Biochemist: The target is a bacterial DUF3791 domain-containing protein: MNMNEQQQILFMQIRILRMASERFNLSLKETAQLFKKCDALKYIRECFGIFHVEGDEAVFDDIKDYLKIKGAAV

The starting binder is this nanobody: QVQLVESGGGLVQAGGSLRLSCAASGRLPMTMGYGWYRQAPGKQRELVAAISAGGITNYGDFVKGRFTISRGNAKNTVYLQMNSLSVEDTAVYYCAAGLPPLLGAIIRSPSDVDYWGQGTQVTVSS

Modelled complex:
Amino acid sequence: MNMNEQQQILFMQIRILRMASERFNLSLKETAQLFKKCDALKYIRECFGIFHVEGDEAVFDDIKDYLKIKGAAV
Amino acid sequence: QVQLVESGGGLVQAGGSLRLSCAASGRLPMTMGYGWYRQAPGKQRELVAAISAGGITNYGDFVKGRFTISRGNAKNTVYLQMNSLSVEDTAVYYCAAGLPPLLGAIIRSPSDVDYWGQGTQVTVSS
């Protein structure tokens, strides 16, 4: 099924948010607050050109490193 | 904590060449931009060269084609090849890494840098 790019970005944002919630042992609400503080959803959207050809594990690893740079204790 | 480590600096005769290397001690995001800055005594730190995640480069006006920045895929390494060196190139050279404000952007100013190296001295003698 073909999805428009906006839908593909949204799905990636959701998948990464859920992965982060599980991996960081935070609630979805807490994880969303962390992502908002660090602009992580904007980062995923702006870097979708790089991320969309990667597997979810690679994207998550990148997001974890990004969050660390933005000051998160993860 | 990620650290940037420079190597390759030293003393060189005018007209000579040096190759600087910078390696990250850990993983950085795929989107990271890299650059080289330099600071001579009594002067402000200035951009020498920058390279984006996508390979787009920019150079300080004083470079005039003499220097080339490049990325080393396998080693998380950035290089600066410096040719036709003159005494005006004498400075401490710093590796820099930062997240770009937009995908494909280079590091624009020192305030955009997230990580600085310790610096490596380049001294050009006549």

Structural biologist: All structures and effects on binding here are predictions, presumably reasonable guesses but not measurements.

Biochemist: Numbering each chain sequentially, what does the binder change Leu99Val do?

Structural biologist: It is expected to reduce affinity relative to the starting design, our reference. Leu99 in CDR3 rests against the target's Tyr66 and Ile69. The mutant has no reliably predicted pose, but valine may be too short to reach that hydrophobic patch.

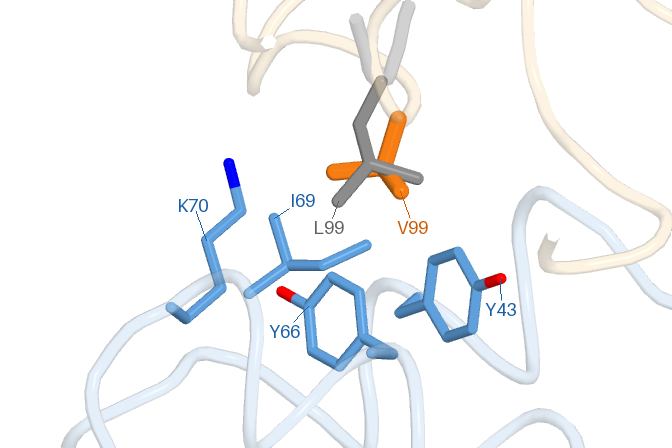
Leu99Val, with the old side chain in gray, the new one in orange, and target Tyr43, Tyr66, Ile69 and Lys70 in blue. In every panel, a dashed line is a polar contact in that particular model; the discussion ignores those that don't recur across predictions.

Biochemist: What about Met30Arg, in CDR1?

Structural biologist: That is computed to be unfavorable. Met30 lies against target Ile50, Phe51, Glu54 and Asp62, and its backbone hydrogen bonds to Asp62. The mutant's placement is uncertain, though a charged group plausibly suits the nonpolar Ile50 and Phe51 poorly.

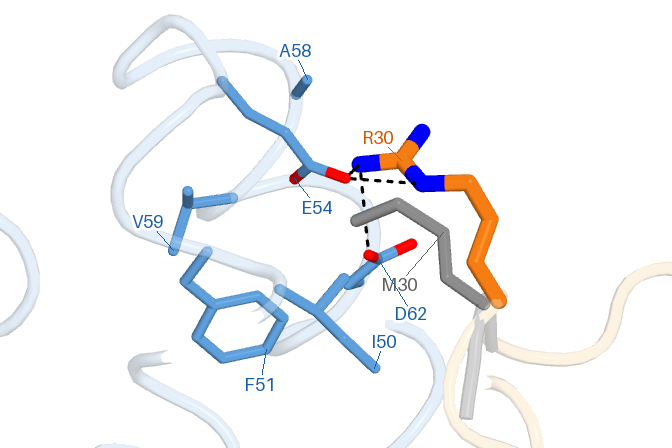
Met30Arg beside target Ile50, Phe51, Glu54 and Asp62.

Biochemist: And its neighbor, Pro29Asp?

Structural biologist: The modelled interface deteriorates sharply, leaving no trustworthy pose. Pro29 contacts target Asp65 and Ile69. Aspartate would put a negative charge beside another acid, and losing the proline ring might also loosen the loop.

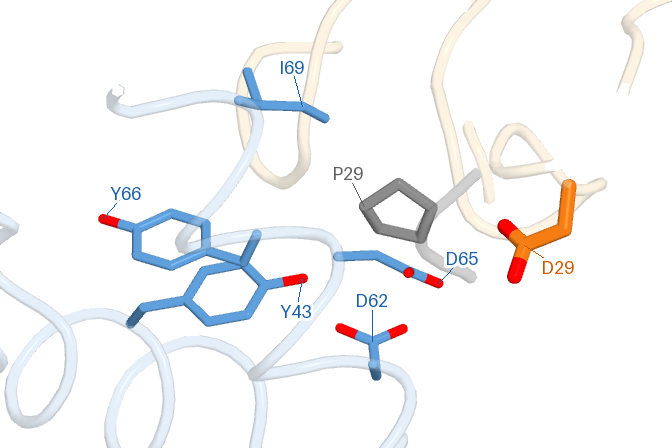
Pro29Asp laid onto the reference pose, with target Asp62, Asp65, Tyr66 and Ile69.

Biochemist: How does Leu28Tyr fare?

Structural biologist: It is expected to reduce affinity greatly. Leu28 only grazes target Asp65, and the mutant cannot be placed with confidence, so the contacts don't explain a loss this large.

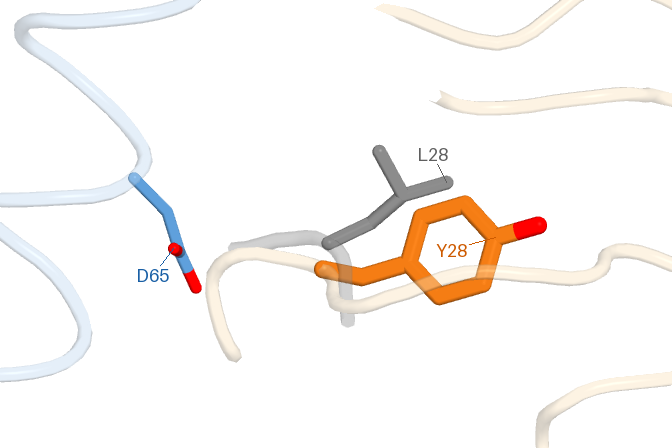
Leu28Tyr near target Asp65.

Biochemist: Suppose Arg27Glu, Pro29Ser, Thr31Pro and Asp114Asn come together.

Structural biologist: The set is computed to be strongly unfavorable, with no dependable pose. In the reference, Arg27 forms a salt bridge with target Asp65, Thr31 hydrogen bonds to target Tyr43, and Pro29 and Asp114 both touch target Ile69. Any of these could suffer, so no single change takes the blame.

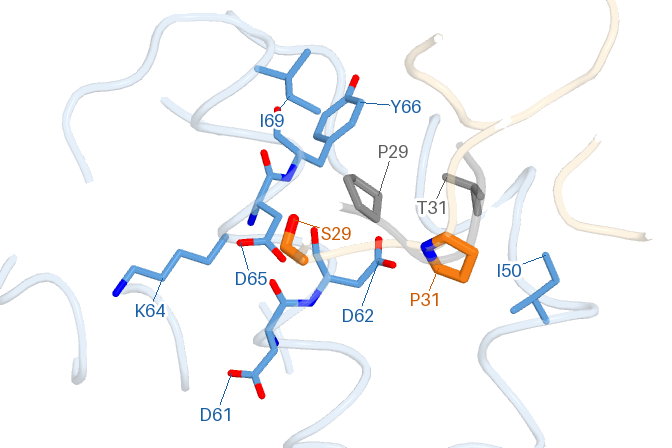
Thr31Pro and Pro29Ser laid onto the reference pose, with target Ile50, Asp62, Asp65 and Ile69.

Biochemist: What happens with Gly33Pro?

Structural biologist: The modelled interface deteriorates badly, and the binding geometry becomes uncertain. Gly33 in CDR1 has no lasting target contact, so the effect may be indirect, perhaps through proline's restriction of the backbone.

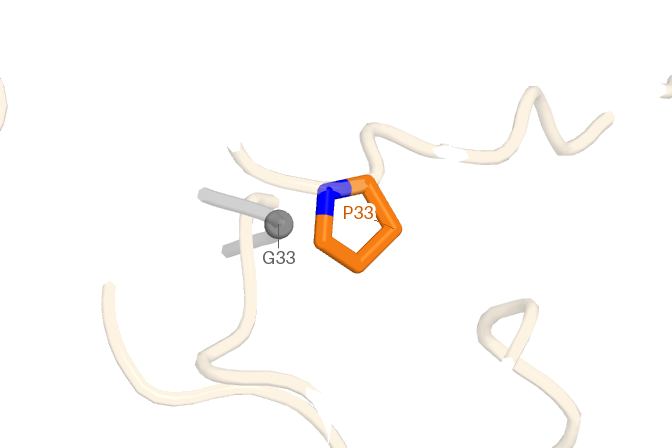
Gly33Pro, with no target residue close enough to draw.

Biochemist: And Arg27Asp alone?

Structural biologist: A large drop in affinity is expected. Arg27 in CDR1 lies along target Asp61 and Asp65, pairing its charge with the latter. No clear pose emerges for the mutant, but aspartate would presumably turn that attraction into repulsion.

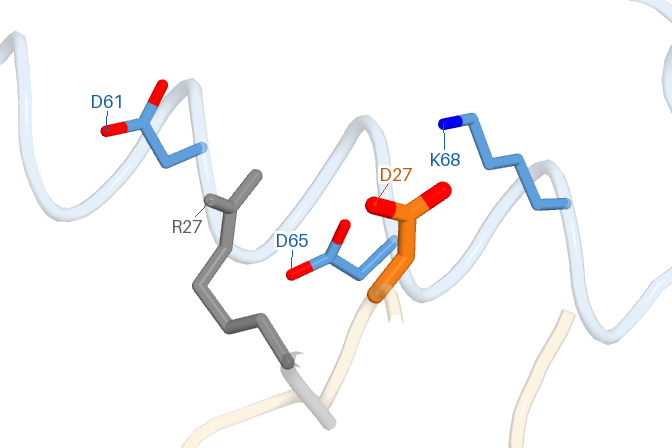
Arg27Asp laid onto the reference pose, with target Asp61, Asp65 and Lys68.

Biochemist: What does Leu103Val do in CDR3?

Structural biologist: It is expected to enhance affinity, and this mutant becomes the reference. Leucine merely brushes target Glu46 and Cys47, whereas valine settles against target Tyr43 and Glu46. The compact side chain seems to fit this helix better, although binder Met30 loses its contact with target Ile50, and binder Thr31 its contact with target Cys47.

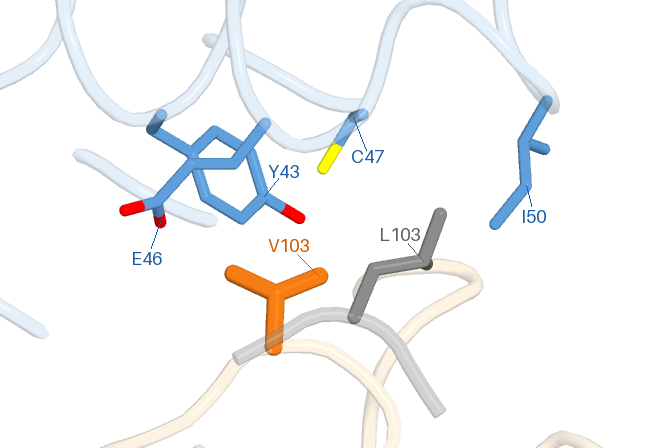
Leu103Val beside target Tyr43, Glu46, Cys47 and Ile50.

Biochemist: What about adding Leu102Asp?

Structural biologist: The modelled interface improves, so Asp102 joins the reference. Neither residue makes a steady target contact here, though neighboring Val103 now also reaches target Cys47. Aspartate may suit an exposed loop position better than leucine does.

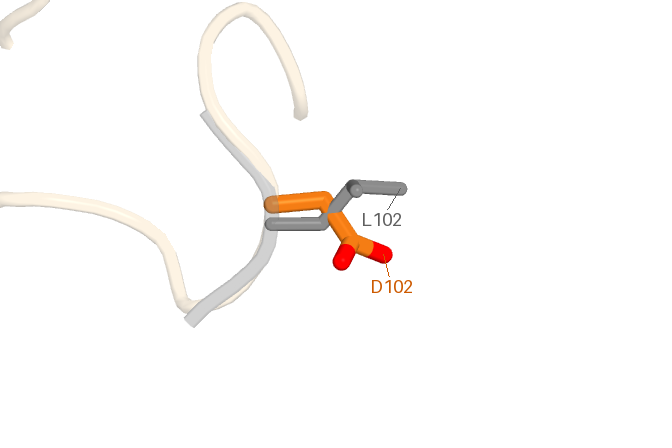
Leu102Asp, with no target residue within drawing range.

Biochemist: How does Gly33Thr compare with that reference?

Structural biologist: It is computed to be highly unfavorable. Like glycine, threonine has no stable contact with the target, yet binder Val103 loses touch with target Tyr43. That suggests an indirect effect on how this version of CDR3 sits.

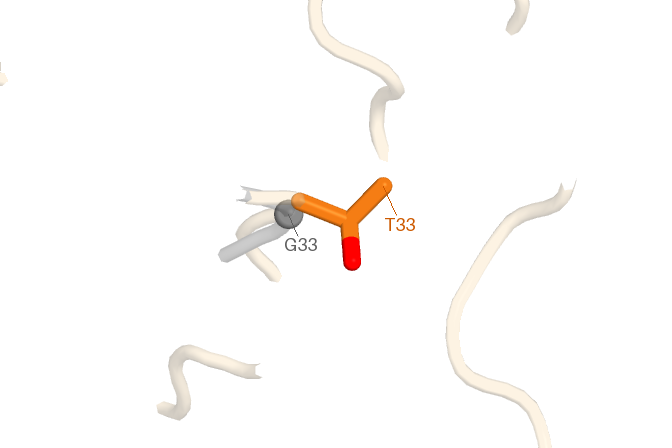
Gly33Thr, with no target residue near enough to show.

Biochemist: And Val103Arg?

Structural biologist: Predicted affinity falls steeply. Valine touches target Tyr43, Glu46 and Cys47, while arginine keeps only Glu46. Binder Thr31 gains a contact with target Phe51, but in this setting that apparently cannot make up for the lost packing.

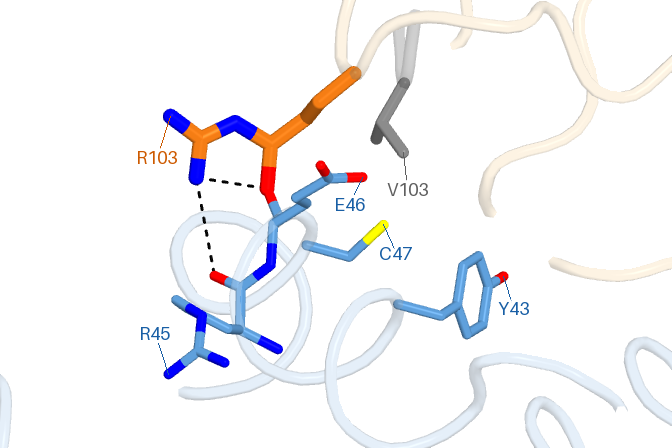
Val103Arg beside target Tyr43, Arg45, Glu46 and Cys47.

Biochemist: Back in CDR1, what does Leu28Phe do?

Structural biologist: The modelled interface deteriorates. Phenylalanine skims target Asp65 just as leucine does, so the contacts offer no explanation.

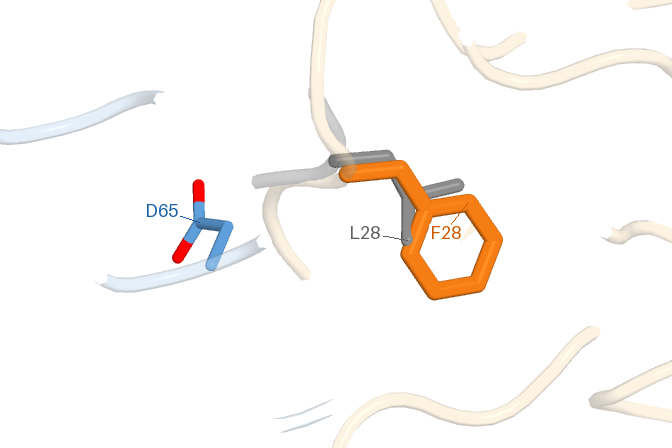
Leu28Phe near target Asp65.

Biochemist: And Leu28Ile?

Structural biologist: That is expected to reduce affinity substantially, even though binder Met30 picks up target Ala58 and binder Thr31 picks up target Phe51. Isoleucine, too, hardly meets target Asp65. Since tyrosine, phenylalanine and isoleucine all lose out, leucine's shape may matter to the loop itself.

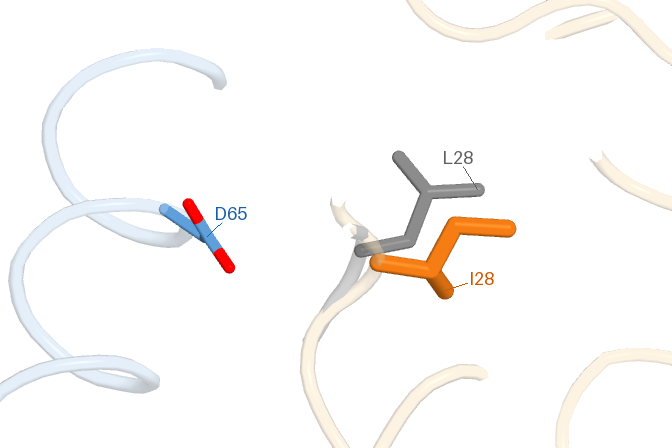
Leu28Ile near target Asp65.

Biochemist: What comes of Val103Pro?

Structural biologist: It is computed to be unfavorable. Proline keeps valine's contacts with target Tyr43, Glu46 and Cys47, so these don't account for the result. Its constraint on the backbone might.

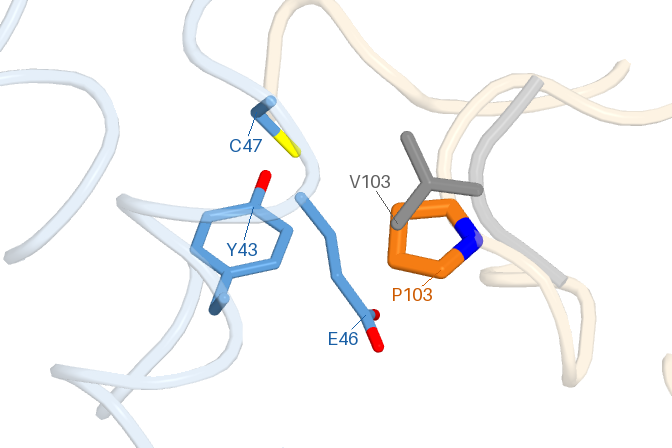
Val103Pro beside target Tyr43, Glu46 and Cys47.

Biochemist: Suppose Gly33Thr, Val103Arg, Ile106Gly and Tyr115Phe come together.

Structural biologist: The modelled interface improves, and all four enter the reference. Arg103 gives up valine's contacts and makes no steady ones of its own. Binder positions 33 and 106 have none before or after, and Phe115 rests on target Ile69 as tyrosine does. The gains appear in CDR1, where Met30 adds target Ala58 and Thr31 adds target Ile50 and Phe51.

Gly33Thr and Val103Arg are each strongly unfavorable alone in the predictions, so their effects depend on context. Perhaps a more flexible CDR3 accommodates them, but no individual change can be credited.

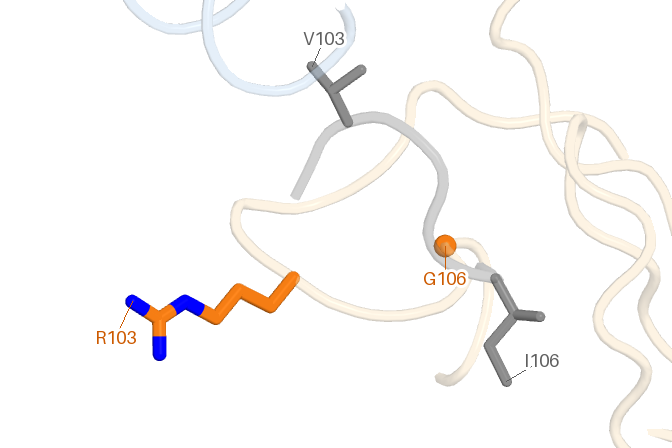
Val103Arg and Ile106Gly, with the old binder laid onto the new pose and no target residue close enough to draw.

Biochemist: What does Pro100Ile do from there?

Structural biologist: It is expected to reduce affinity markedly. Pro100 in CDR3 sits against target Tyr43, while isoleucine finds no steady partner. The reference's salt bridge from binder Asp102 to target Lys42 also goes, as does the contact of binder Asp114 with target Ile69. Proline probably braces the loop as well as meeting the aromatic ring.

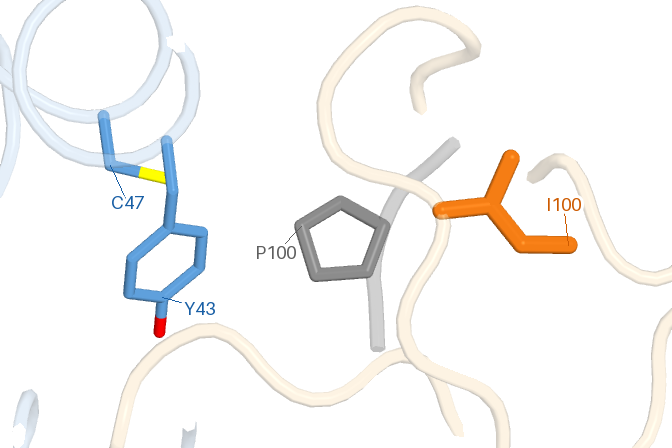
Pro100Ile beside target Tyr43 and Cys47.

Biochemist: How does Met30Arg fare in this background?

Structural biologist: It is computed to be very unfavorable. Arginine keeps the backbone hydrogen bond to target Asp62 and forms a salt bridge with target Glu54, but forfeits methionine's packing, including that on target Ile50, Phe51 and Ala58. Binder Arg103 gains target Glu46, while binder Thr31 loses target Ile50 and binder Asp102 loses its bridge to target Lys42. A new charge pair seems a poor trade for that nonpolar packing.

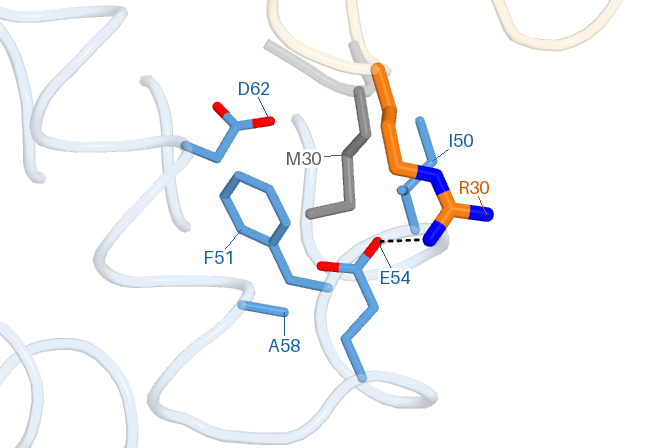
Met30Arg among target Ile50, Phe51, Glu54, Ala58 and Asp62.

Biochemist: What about Leu99Gly?

Structural biologist: The modelled interface deteriorates severely, and no convincing pose remains. In this reference, Leu99 contacts target Tyr43, Tyr66 and Ile69. Glycine removes the side chain entirely, which, together with the valine result, suggests that the patch needs leucine's bulk and reach.

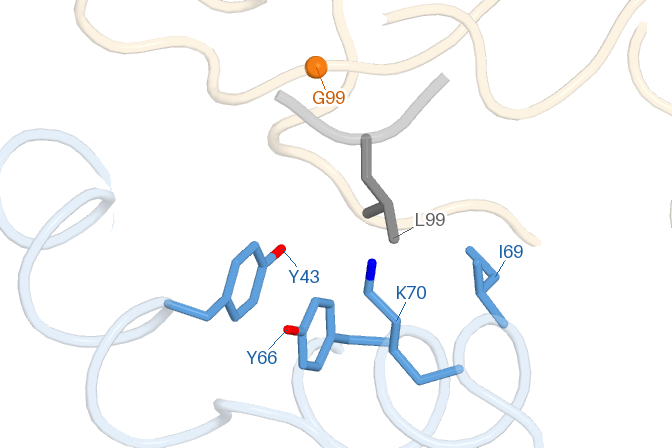
Leu99Gly beside target Tyr43, Tyr66, Ile69 and Lys70.

Biochemist: And Ala105Val?

Structural biologist: It is expected to enhance affinity and is kept. Neither alanine nor valine at this CDR3 position holds a contact with the target, but binder Met32 now meets target Ile69. The benefit may come from a shift in how the loops settle.

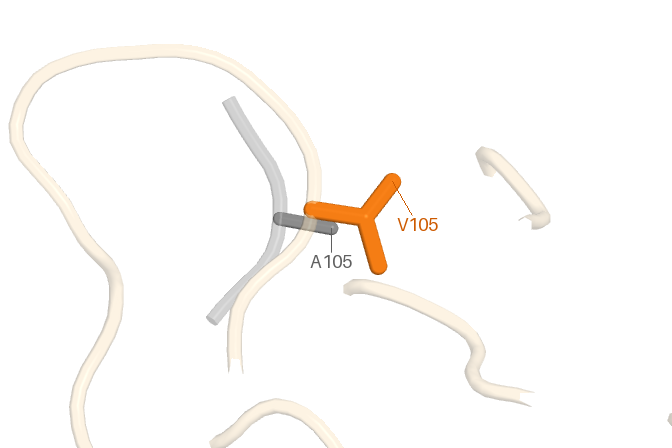
Ala105Val, with no target residue close enough to show.

Biochemist: Which design comes out best overall?

Structural biologist: That last mutant, which is computed to be far more favorable than the start. It carries Gly33Thr, Leu102Asp, Leu103Arg, Ala105Val, Ile106Gly and Tyr115Phe, and its interface is predicted with confidence.

Its sequence is: QVQLVESGGGLVQAGGSLRLSCAASGRLPMTMTYGWYRQAPGKQRELVAAISAGGITNYGDFVKGRFTISRGNAKNTVYLQMNSLSVEDTAVYYCAAGLPPDRGVGIRSPSDVDFWGQGTQVTVSS

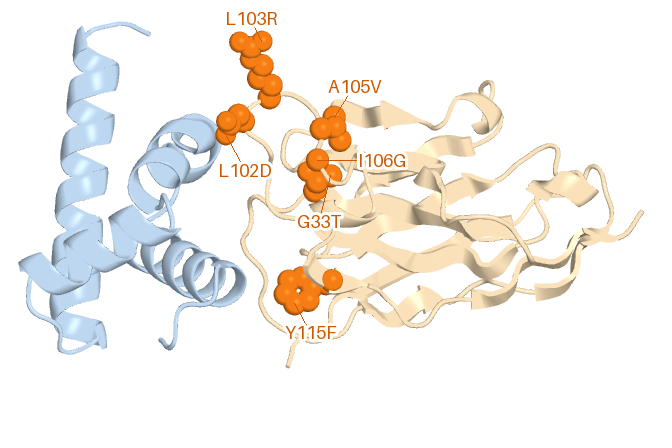
The whole final complex, with the target in pale blue, the binder in pale orange and the side chains that differ from the start as orange spheres.

Biochemist: So what does this target want from a binder?

Structural biologist: The predictions favor nonpolar packing on its helices, supported by a few matched polar groups. In the binder's CDR1, that means a positive Arg27 for target Asp65, Pro29 against target Asp65 and Ile69, and a flexible, hydrophobic Met30 on target Ile50, Phe51 and Ala58, with its backbone bonded to Asp62. A small, polar Thr31 hydrogen bonds to target Tyr43.

In CDR3, they favor a bulky aliphatic Leu99 on target Tyr66, Ile69 and Lys70, a rigid Pro100 on target Tyr43, and an acidic Asp102 opposite target Lys42. Binder Met32, Asp114 and Phe115 also gather around target Ile69.

They disfavor acids at binder positions 27 and 29, arginine at 30, smaller side chains at 99, isoleucine at 100, proline at 33, and aromatic residues or isoleucine in place of Leu28. Positions with little direct contact still matter, and choices such as Thr33 and Arg103 are favored only in combination with other changes.